Nanobody replacements against a bacterial XRE family antitoxin

The target is a bacterial antitoxin of the XRE family, with this sequence: MTIELSHYDPADFLDSPETMAAYLNATIEDSEGDVGAIANALGAIARAKGMTGIAEEAGLGRQSLYKALSPEGNPTLETVYKVARVLGLRLSVEAA

The starting nanobody, numbered sequentially along its chain, is: EVQLVESGGGLVQPGGSLRLSCAASGSIGSFNLMAWYRQAPGKGRELVAGISSRGRTTYADSVKGRFTISRDNAKNTLYLQMNSLRPEDTAVYYCAFFRRERSTGDIPGYWGQGTLVTVSS

Every structure and every change in binding described here is computed, not measured.

Q: With L33M and S52I, is the binder predicted to become less sticky toward the target?

A: Yes, far less sticky. In the starting design, our first baseline, Leu33 in CDR1 rests against target Ala22, Tyr23 and Ala26, while Ser52 in CDR2 touches target Ala26 and hydrogen-bonds to Glu29. Isoleucine is bulkier and lacks serine's hydroxyl, and methionine is longer than leucine. Either could spoil a close fit, but the mutant has no reliable placement to inspect.

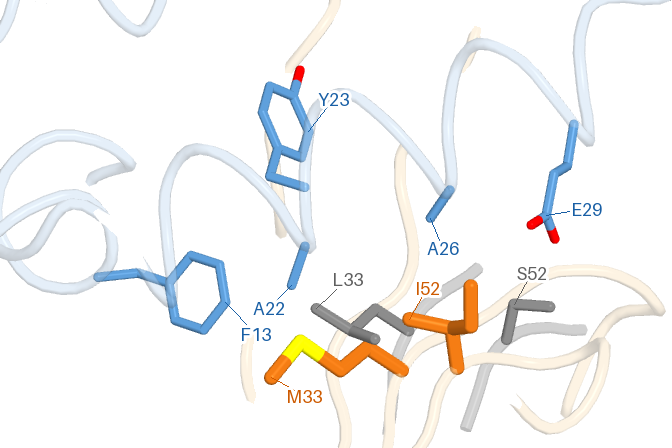
L33M and S52I near target Ala22, Tyr23, Ala26 and Glu29, with old side chains gray, new ones orange and target residues blue. Here and below, any dashes link polar atoms that lie close in one sampled model; the discussion ignores those that don't recur across predictions.

Q: Would you expect R102P and G105N to loosen the binder's hold?

A: Yes, the predicted hold loosens greatly, and no dependable complex emerges. In CDR3, Arg102 only grazes target Pro71, and Gly105 grazes target Ala44 and Arg47. Such faint contacts do not explain the loss. Proline restricts a backbone and glycine frees it, so loop shape may be involved.

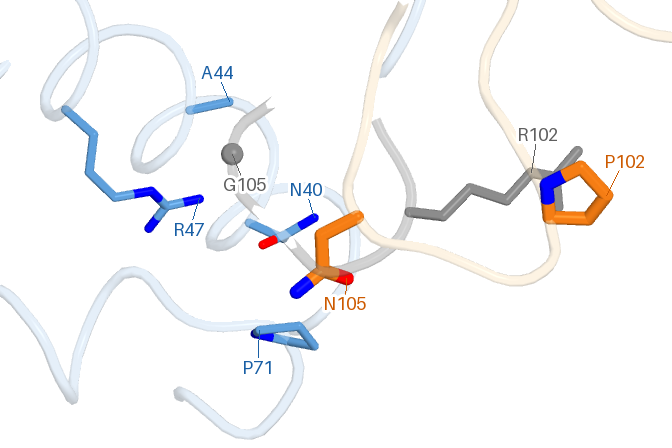
R102P and G105N laid onto the earlier pose, near target Ala44, Arg47 and Pro71.

Q: How should a mutant with N32R, D106E and P108V rank against the baseline in predicted binding?

A: Above it, and all three replacements carry forward. Asn32 in CDR1 touches target Ala26 and hydrogen-bonds to Thr27. Arg32 keeps these contacts, lies against target Tyr23 and forms a salt bridge with Asp30. In CDR3, Asp106 has no stable partner, but the longer Glu106 pairs with target Arg47. Val108, like the proline, only brushes target Tyr8. The new charge pairs plausibly help, though neither is tested alone.

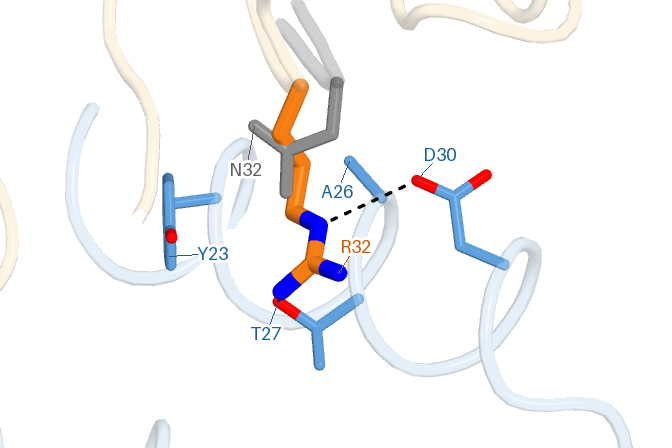
N32R beside target Tyr23, Ala26, Thr27 and Asp30.

Q: What do S53R and E106P do to predicted affinity?

A: They raise it, and this mutant becomes the baseline. In CDR2, Ser53's hydrogen bond to target Asp30 becomes a salt bridge from Arg53, adding positive charge at an acidic patch. Pro106 gives up the bridge to target Arg47, so that pairing appears dispensable. The backbone of binder Ser103 also gains a hydrogen bond to target Asn40, perhaps because proline reshapes CDR3.

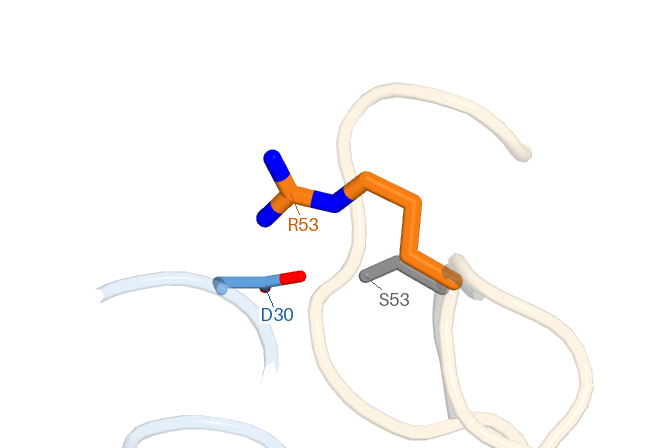
S53R beside target Asp30.

Q: Are R53S, R100I and V108P together likely to harm binding?

A: Yes, the prediction is severe harm, with no trustworthy pose. Ser53 cannot keep the salt bridge to target Asp30. Arg100 in CDR3 sits close to the like-charged target Arg47, but it also hydrogen-bonds to the backbone of target Asn40, which isoleucine's side chain cannot do. Val108 has no lasting contact to lose. The missing polar links are plausible causes.

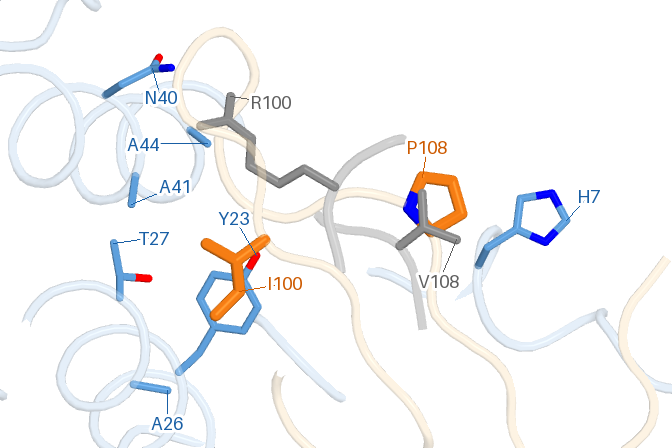
R100I and V108P laid onto the earlier pose, near target Tyr23, Asn40 and Ala44.

Q: With L33W and S52R, does the modelled binder become less sticky?

A: Yes, much less, and it finds no convincing position. Leu33 sits against target Ala22 and Tyr23, and Ser52 against target Ala26 and Glu29. Arginine might seem a natural partner for that glutamate, but both new side chains are much larger, and there is probably too little room beside the target helix.

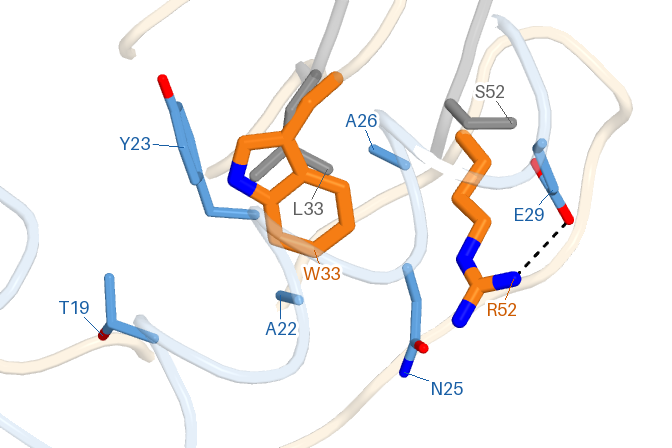
L33W and S52R near target Ala22, Tyr23, Ala26 and Glu29.

Q: Would you expect R100Q and R102P to loosen the hold?

A: No, they are predicted to tighten it, and both join the baseline. Neutral Gln100 removes the positive charge next to target Arg47. It hydrogen-bonds to target Asn40, rests on Ala44 and bonds through its own backbone to Tyr23. That plausibly outweighs binder Arg54 losing a hydrogen bond to target Glu29's backbone. Neither residue at 102 keeps a steady contact. R102P fares badly earlier with G105N, so its partner or its surroundings seem to matter.

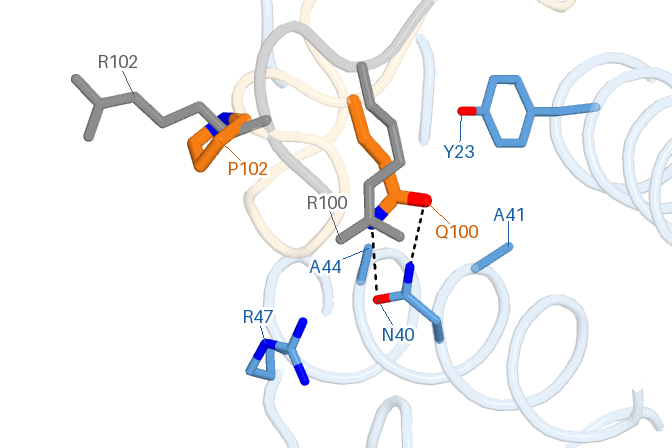
R100Q and R102P with target Tyr23, Asn40, Ala44 and Arg47.

Q: Where does a mutant with R32N and R99D rank in predicted binding?

A: Far below the baseline. Asn32 keeps target Ala26 and Thr27 but loses Tyr23 and the bridge to Asp30. Arg99 in CDR3 only skims target Tyr23, and Asp99 makes no stable contact. The binder shifts, and its Gln100 loses the hydrogen bonds to target Tyr23 and Asn40. Less positive charge probably suits this acidic surface poorly.

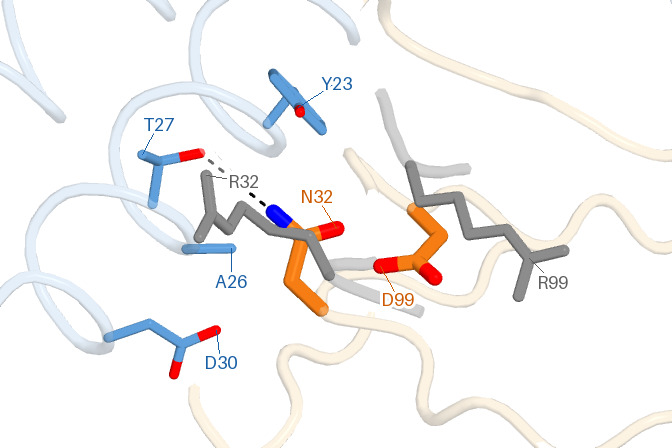
R32N and R99D near target Tyr23, Ala26, Thr27 and Asp30.

Q: What happens to computed affinity with F98R and S103V?

A: It falls. Phe98 in CDR3 nestles against target Phe13 and Tyr23. Arg98 still touches both and adds a hydrogen bond to Phe13's backbone, but a charged group is likely a poorer match for those rings. Val103 preserves serine's backbone bond to target Asn40. An extra hydrogen bond does not guarantee a gain.

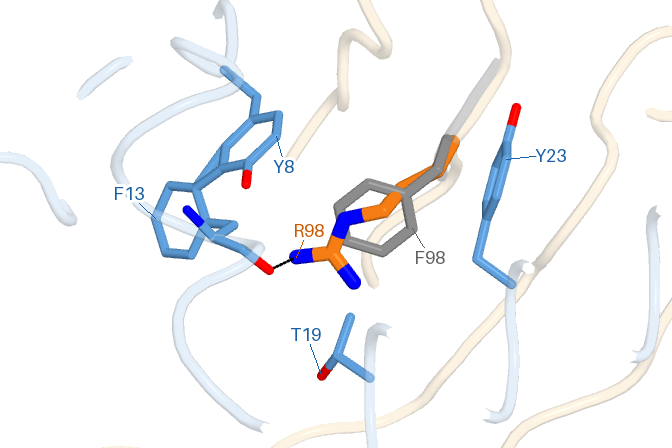
F98R among target Tyr8, Phe13, Thr19 and Tyr23.

Q: Is combining R54N, F98T and I107F likely to be harmful?

A: Yes, very harmful in the prediction. Arg54 in CDR2 bridges to target Asp30 and Glu32, whereas neutral Asn54 hardly reaches the acidic patch. The smaller Thr98 keeps target Phe13 but loses Tyr23. Ile107 in CDR3 fits against target Phe13, Tyr23, Ala44 and Ile45; Phe107 trades the last two for Asp9, Pro10 and Leu14 as the binder moves. Both charge pairing and hydrophobic fit may suffer.

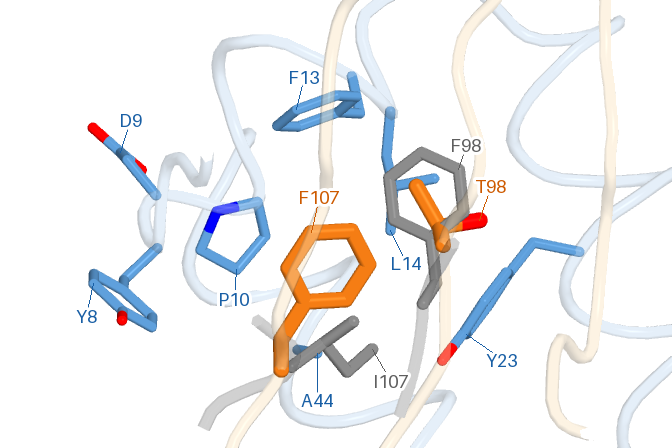
I107F and F98T near target Pro10, Phe13, Leu14, Tyr23 and Ala44.

Q: Do T104Y and G105I make the binder less sticky in the prediction?

A: Yes, by a wide margin. In CDR3, Thr104 leans on target Pro71, a contact Tyr104 loses. Ile105 presses against target Ala44 and Arg47, which glycine only brushes. However, binder Gln100 and Ser103 both lose their bonds to target Asn40, and binder Ile107 leaves target Phe13. The added bulk seems to displace the loop.

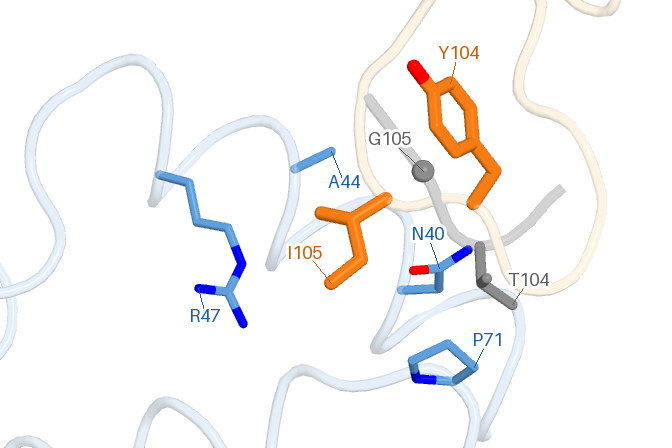
T104Y and G105I near target Asn40, Ala44, Arg47 and Pro71.

Q: Would you expect R54K, T104N and I107M to loosen the hold?

A: Yes, the modelled hold loosens. Lys54 keeps the bridge to target Glu32 and bonds to Glu29's backbone, but loses Asp30. Asn104 still touches target Pro71. Met107 retains target Tyr23, Ala44 and Ile45 but not Phe13. Even conservative replacements drop contacts here, and arginine's broad charged tip may be what lets it span neighbouring acids.

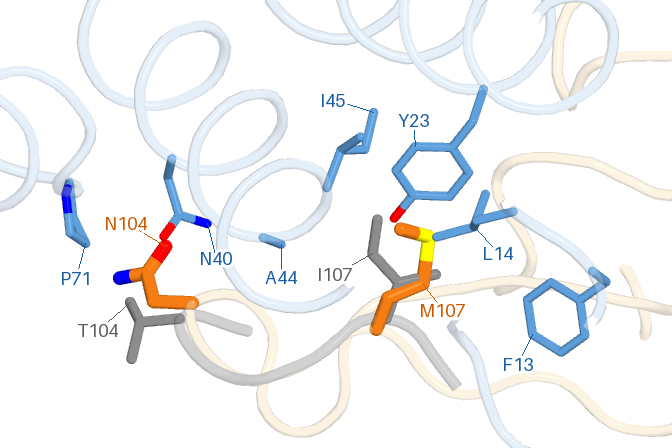
I107M and T104N near target Phe13, Tyr23, Ala44, Ile45 and Pro71.

Q: How does a mutant with R32K, R99H and Q100N rank in computed binding?

A: Far below the baseline. Lys32 preserves arginine's packing and its bond to target Thr27, but not the bridge to Asp30. His99, like arginine, scarcely meets target Tyr23. The shorter Asn100 hydrogen-bonds to target Tyr23 but no longer reaches Asn40 or Ala44. Keeping the charge or the amide is apparently not enough without the reach.

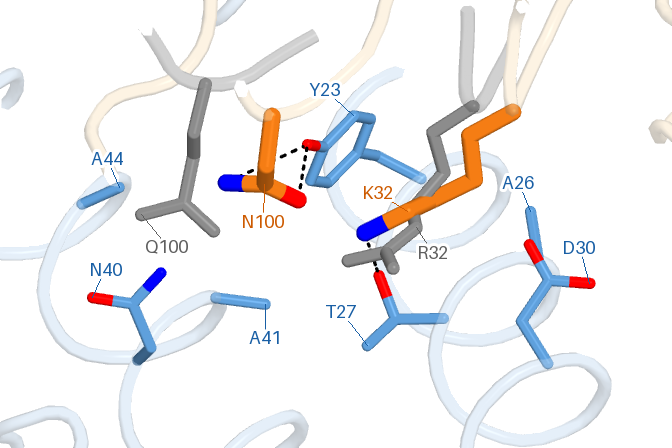
R32K and Q100N near target Tyr23, Thr27, Asp30, Asn40 and Ala44.

Q: What do R32W and R99I do to predicted affinity?

A: They lower it sharply. Trp32 lies against target Thr27 and Asp30 without arginine's hydrogen bond or salt bridge, and Ile99 loses even the faint touch on target Tyr23. The pose changes, and binder Gln100 lets go of target Tyr23 and Asn40. Hydrophobic bulk seems a poor substitute for these arginines.

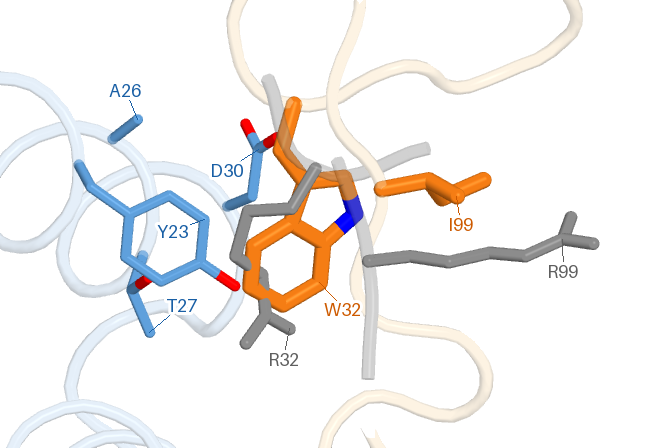
R32W and R99I near target Tyr23, Ala26, Thr27 and Asp30.

Q: Are R32N and R53S likely to harm binding?

A: Yes, predicted binding weakens. Both restore starting residues, and both give up salt bridges to target Asp30. Asn32 hydrogen-bonds to target Tyr23 and Thr27, and Ser53 to Asp30, but the binder shifts and its Arg54 also loses its bridge to Asp30. This suggests that the aspartate is better served by charged partners than by neutral ones.

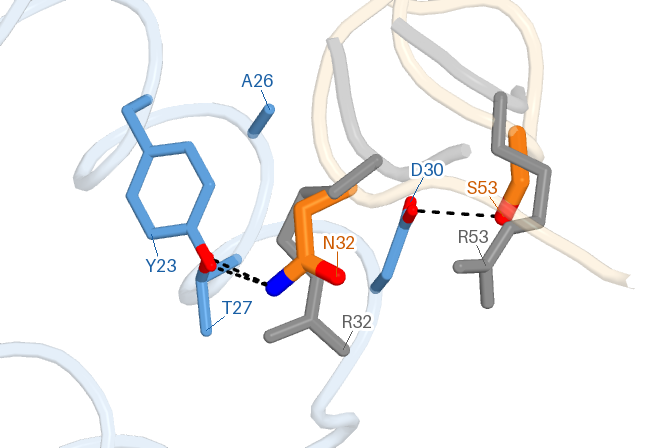
R32N and R53S near target Tyr23, Thr27 and Asp30.

Q: With R56F, T104H and G105A, is the binder expected to become less sticky?

A: Yes, less sticky. In CDR2, Arg56 touches target Asn25, while Phe56 lies on Glu29 instead. His104 keeps threonine's contact with target Pro71 and adds hydrogen bonds to Asn40, Arg47 and Glu72. Ala105, like glycine, hardly touches the target. Meanwhile, binder Ser52 loses its bond to target Glu29, and binder Arg54 its bridge to Asp30. These CDR2 losses may outweigh the CDR3 gains.

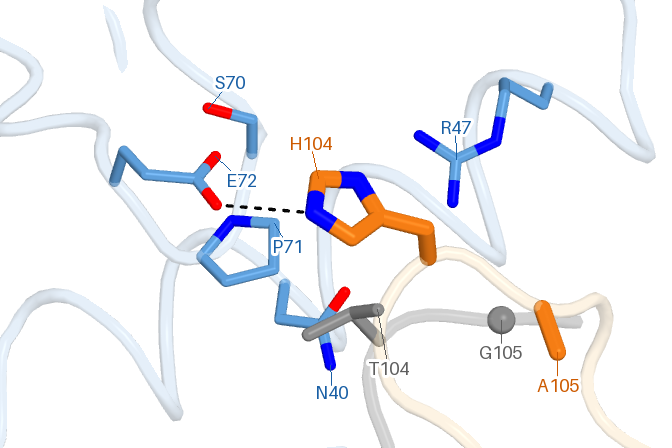
T104H and G105A near target Asn40, Arg47, Pro71 and Glu72.

Q: Would you expect R53N and F98L to loosen the hold?

A: Yes, the predicted loosening is large. Asn53 only grazes target Asp30, and the bridges to it from binder positions 53 and 54 both vanish. Leu98 still meets target Phe13 and Tyr23, yet binder Gln100 loses its bonds to target Tyr23 and Asn40. Lost charge, the missing ring or both could be responsible.

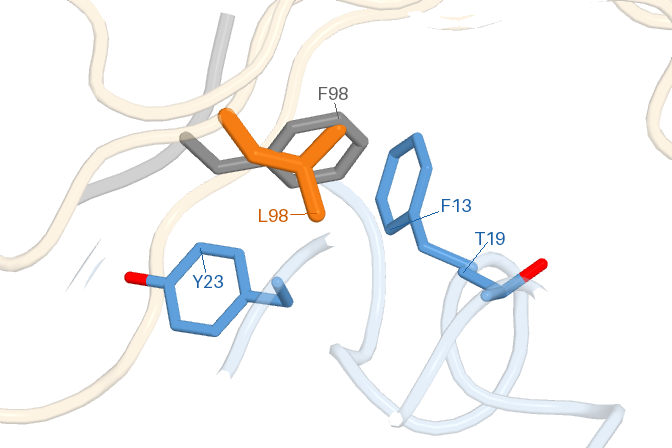
F98L beside target Phe13, Thr19 and Tyr23.

Q: Where do L33R, R56E and I107K place the mutant in predicted binding?

A: Far below the baseline, with no credible complex. Leu33, against target Ala22 and Tyr23, and Ile107, against target Phe13, Tyr23, Ala44 and Ile45, occupy largely nonpolar sites where burying a charge is probably costly. Arg56 touches target Asn25, and a glutamate there would bring negative charge near target Glu29.

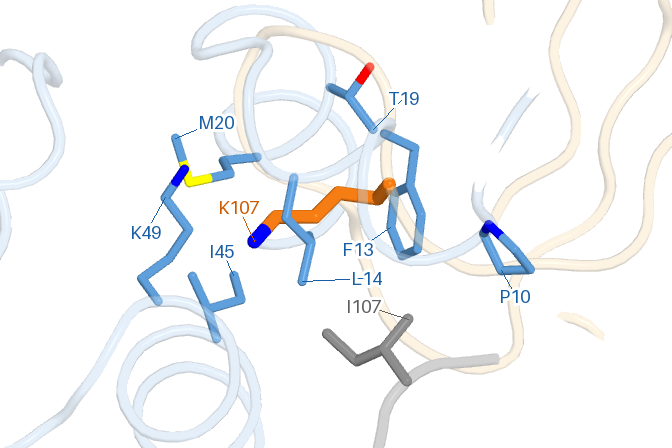
I107K laid onto the earlier pose, near target Phe13, Leu14, Met20 and Ile45.

Q: What do S52Y and R54H do to computed affinity?

A: They reduce it greatly. Tyr52 spreads over target Asn25, Ala26 and Glu29 but lacks serine's hydrogen bond to Glu29. His54, shorter and mostly neutral, only brushes target Glu29 and loses the bridges to Asp30 and Glu32. The binder moves, consistent with crowding at 52 and weaker attraction at 54.

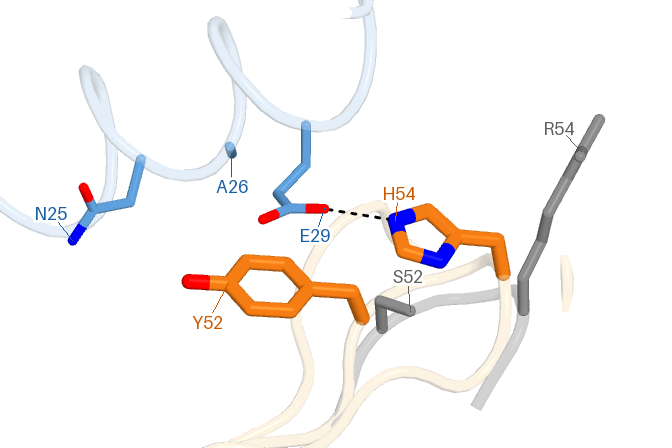
S52Y and R54H near target Asn25, Ala26 and Glu29, with the old binder laid onto the new pose.

The best design overall is the baseline reached with R100Q and R102P. It differs from the start by N32R, S53R, R100Q, R102P, D106P and P108V, and is predicted to bind far better, with a confidently modelled interface.

Its sequence is: EVQLVESGGGLVQPGGSLRLSCAASGSIGSFRLMAWYRQAPGKGRELVAGISRRGRTTYADSVKGRFTISRDNAKNTLYLQMNSLRPEDTAVYYCAFFRQEPSTGPIVGYWGQGTLVTVSS

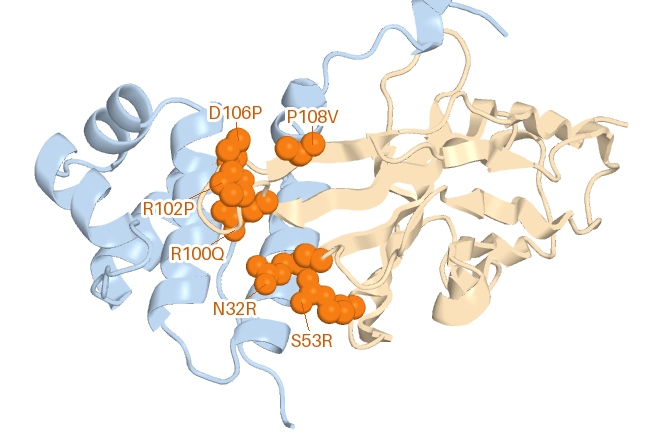
The whole final complex, with the target pale blue, the binder pale orange and side chains that differ from the start as orange spheres.

What does this target want from a binder? Because the replacements come in groups, preferences at single positions are inferences. The predictions favor arginines at binder positions 32, 53 and 54, facing target Asp30 and, for Arg54, Glu32. They favor uncharged, hydrophobic side chains against target Tyr23 and its surroundings: Leu33, the aromatic Phe98 and the branched Ile107. Position 52 appears to need a small hydrogen-bonding residue, serine, for target Ala26 and Glu29. Position 100 does best with glutamine, neutral beside target Arg47 and long enough to reach Asn40, which binder Ser103's backbone also holds. The unchanged framework supports these loops, with binder Tyr37 bonding to target Thr19, Gln39 touching target Leu5, Leu47 touching target Glu18, and Arg45 and Trp111 resting on target Tyr8.

The predictions disfavor larger side chains at binder positions 33, 52, 104 and 105, charges in the hydrophobic patch, and replacing the arginines around target Asp30, even with lysine. They also favor keeping the existing network intact, since mutants that add contacts while breaking the links to target Asp30 or Asn40 are repeatedly predicted to bind less well.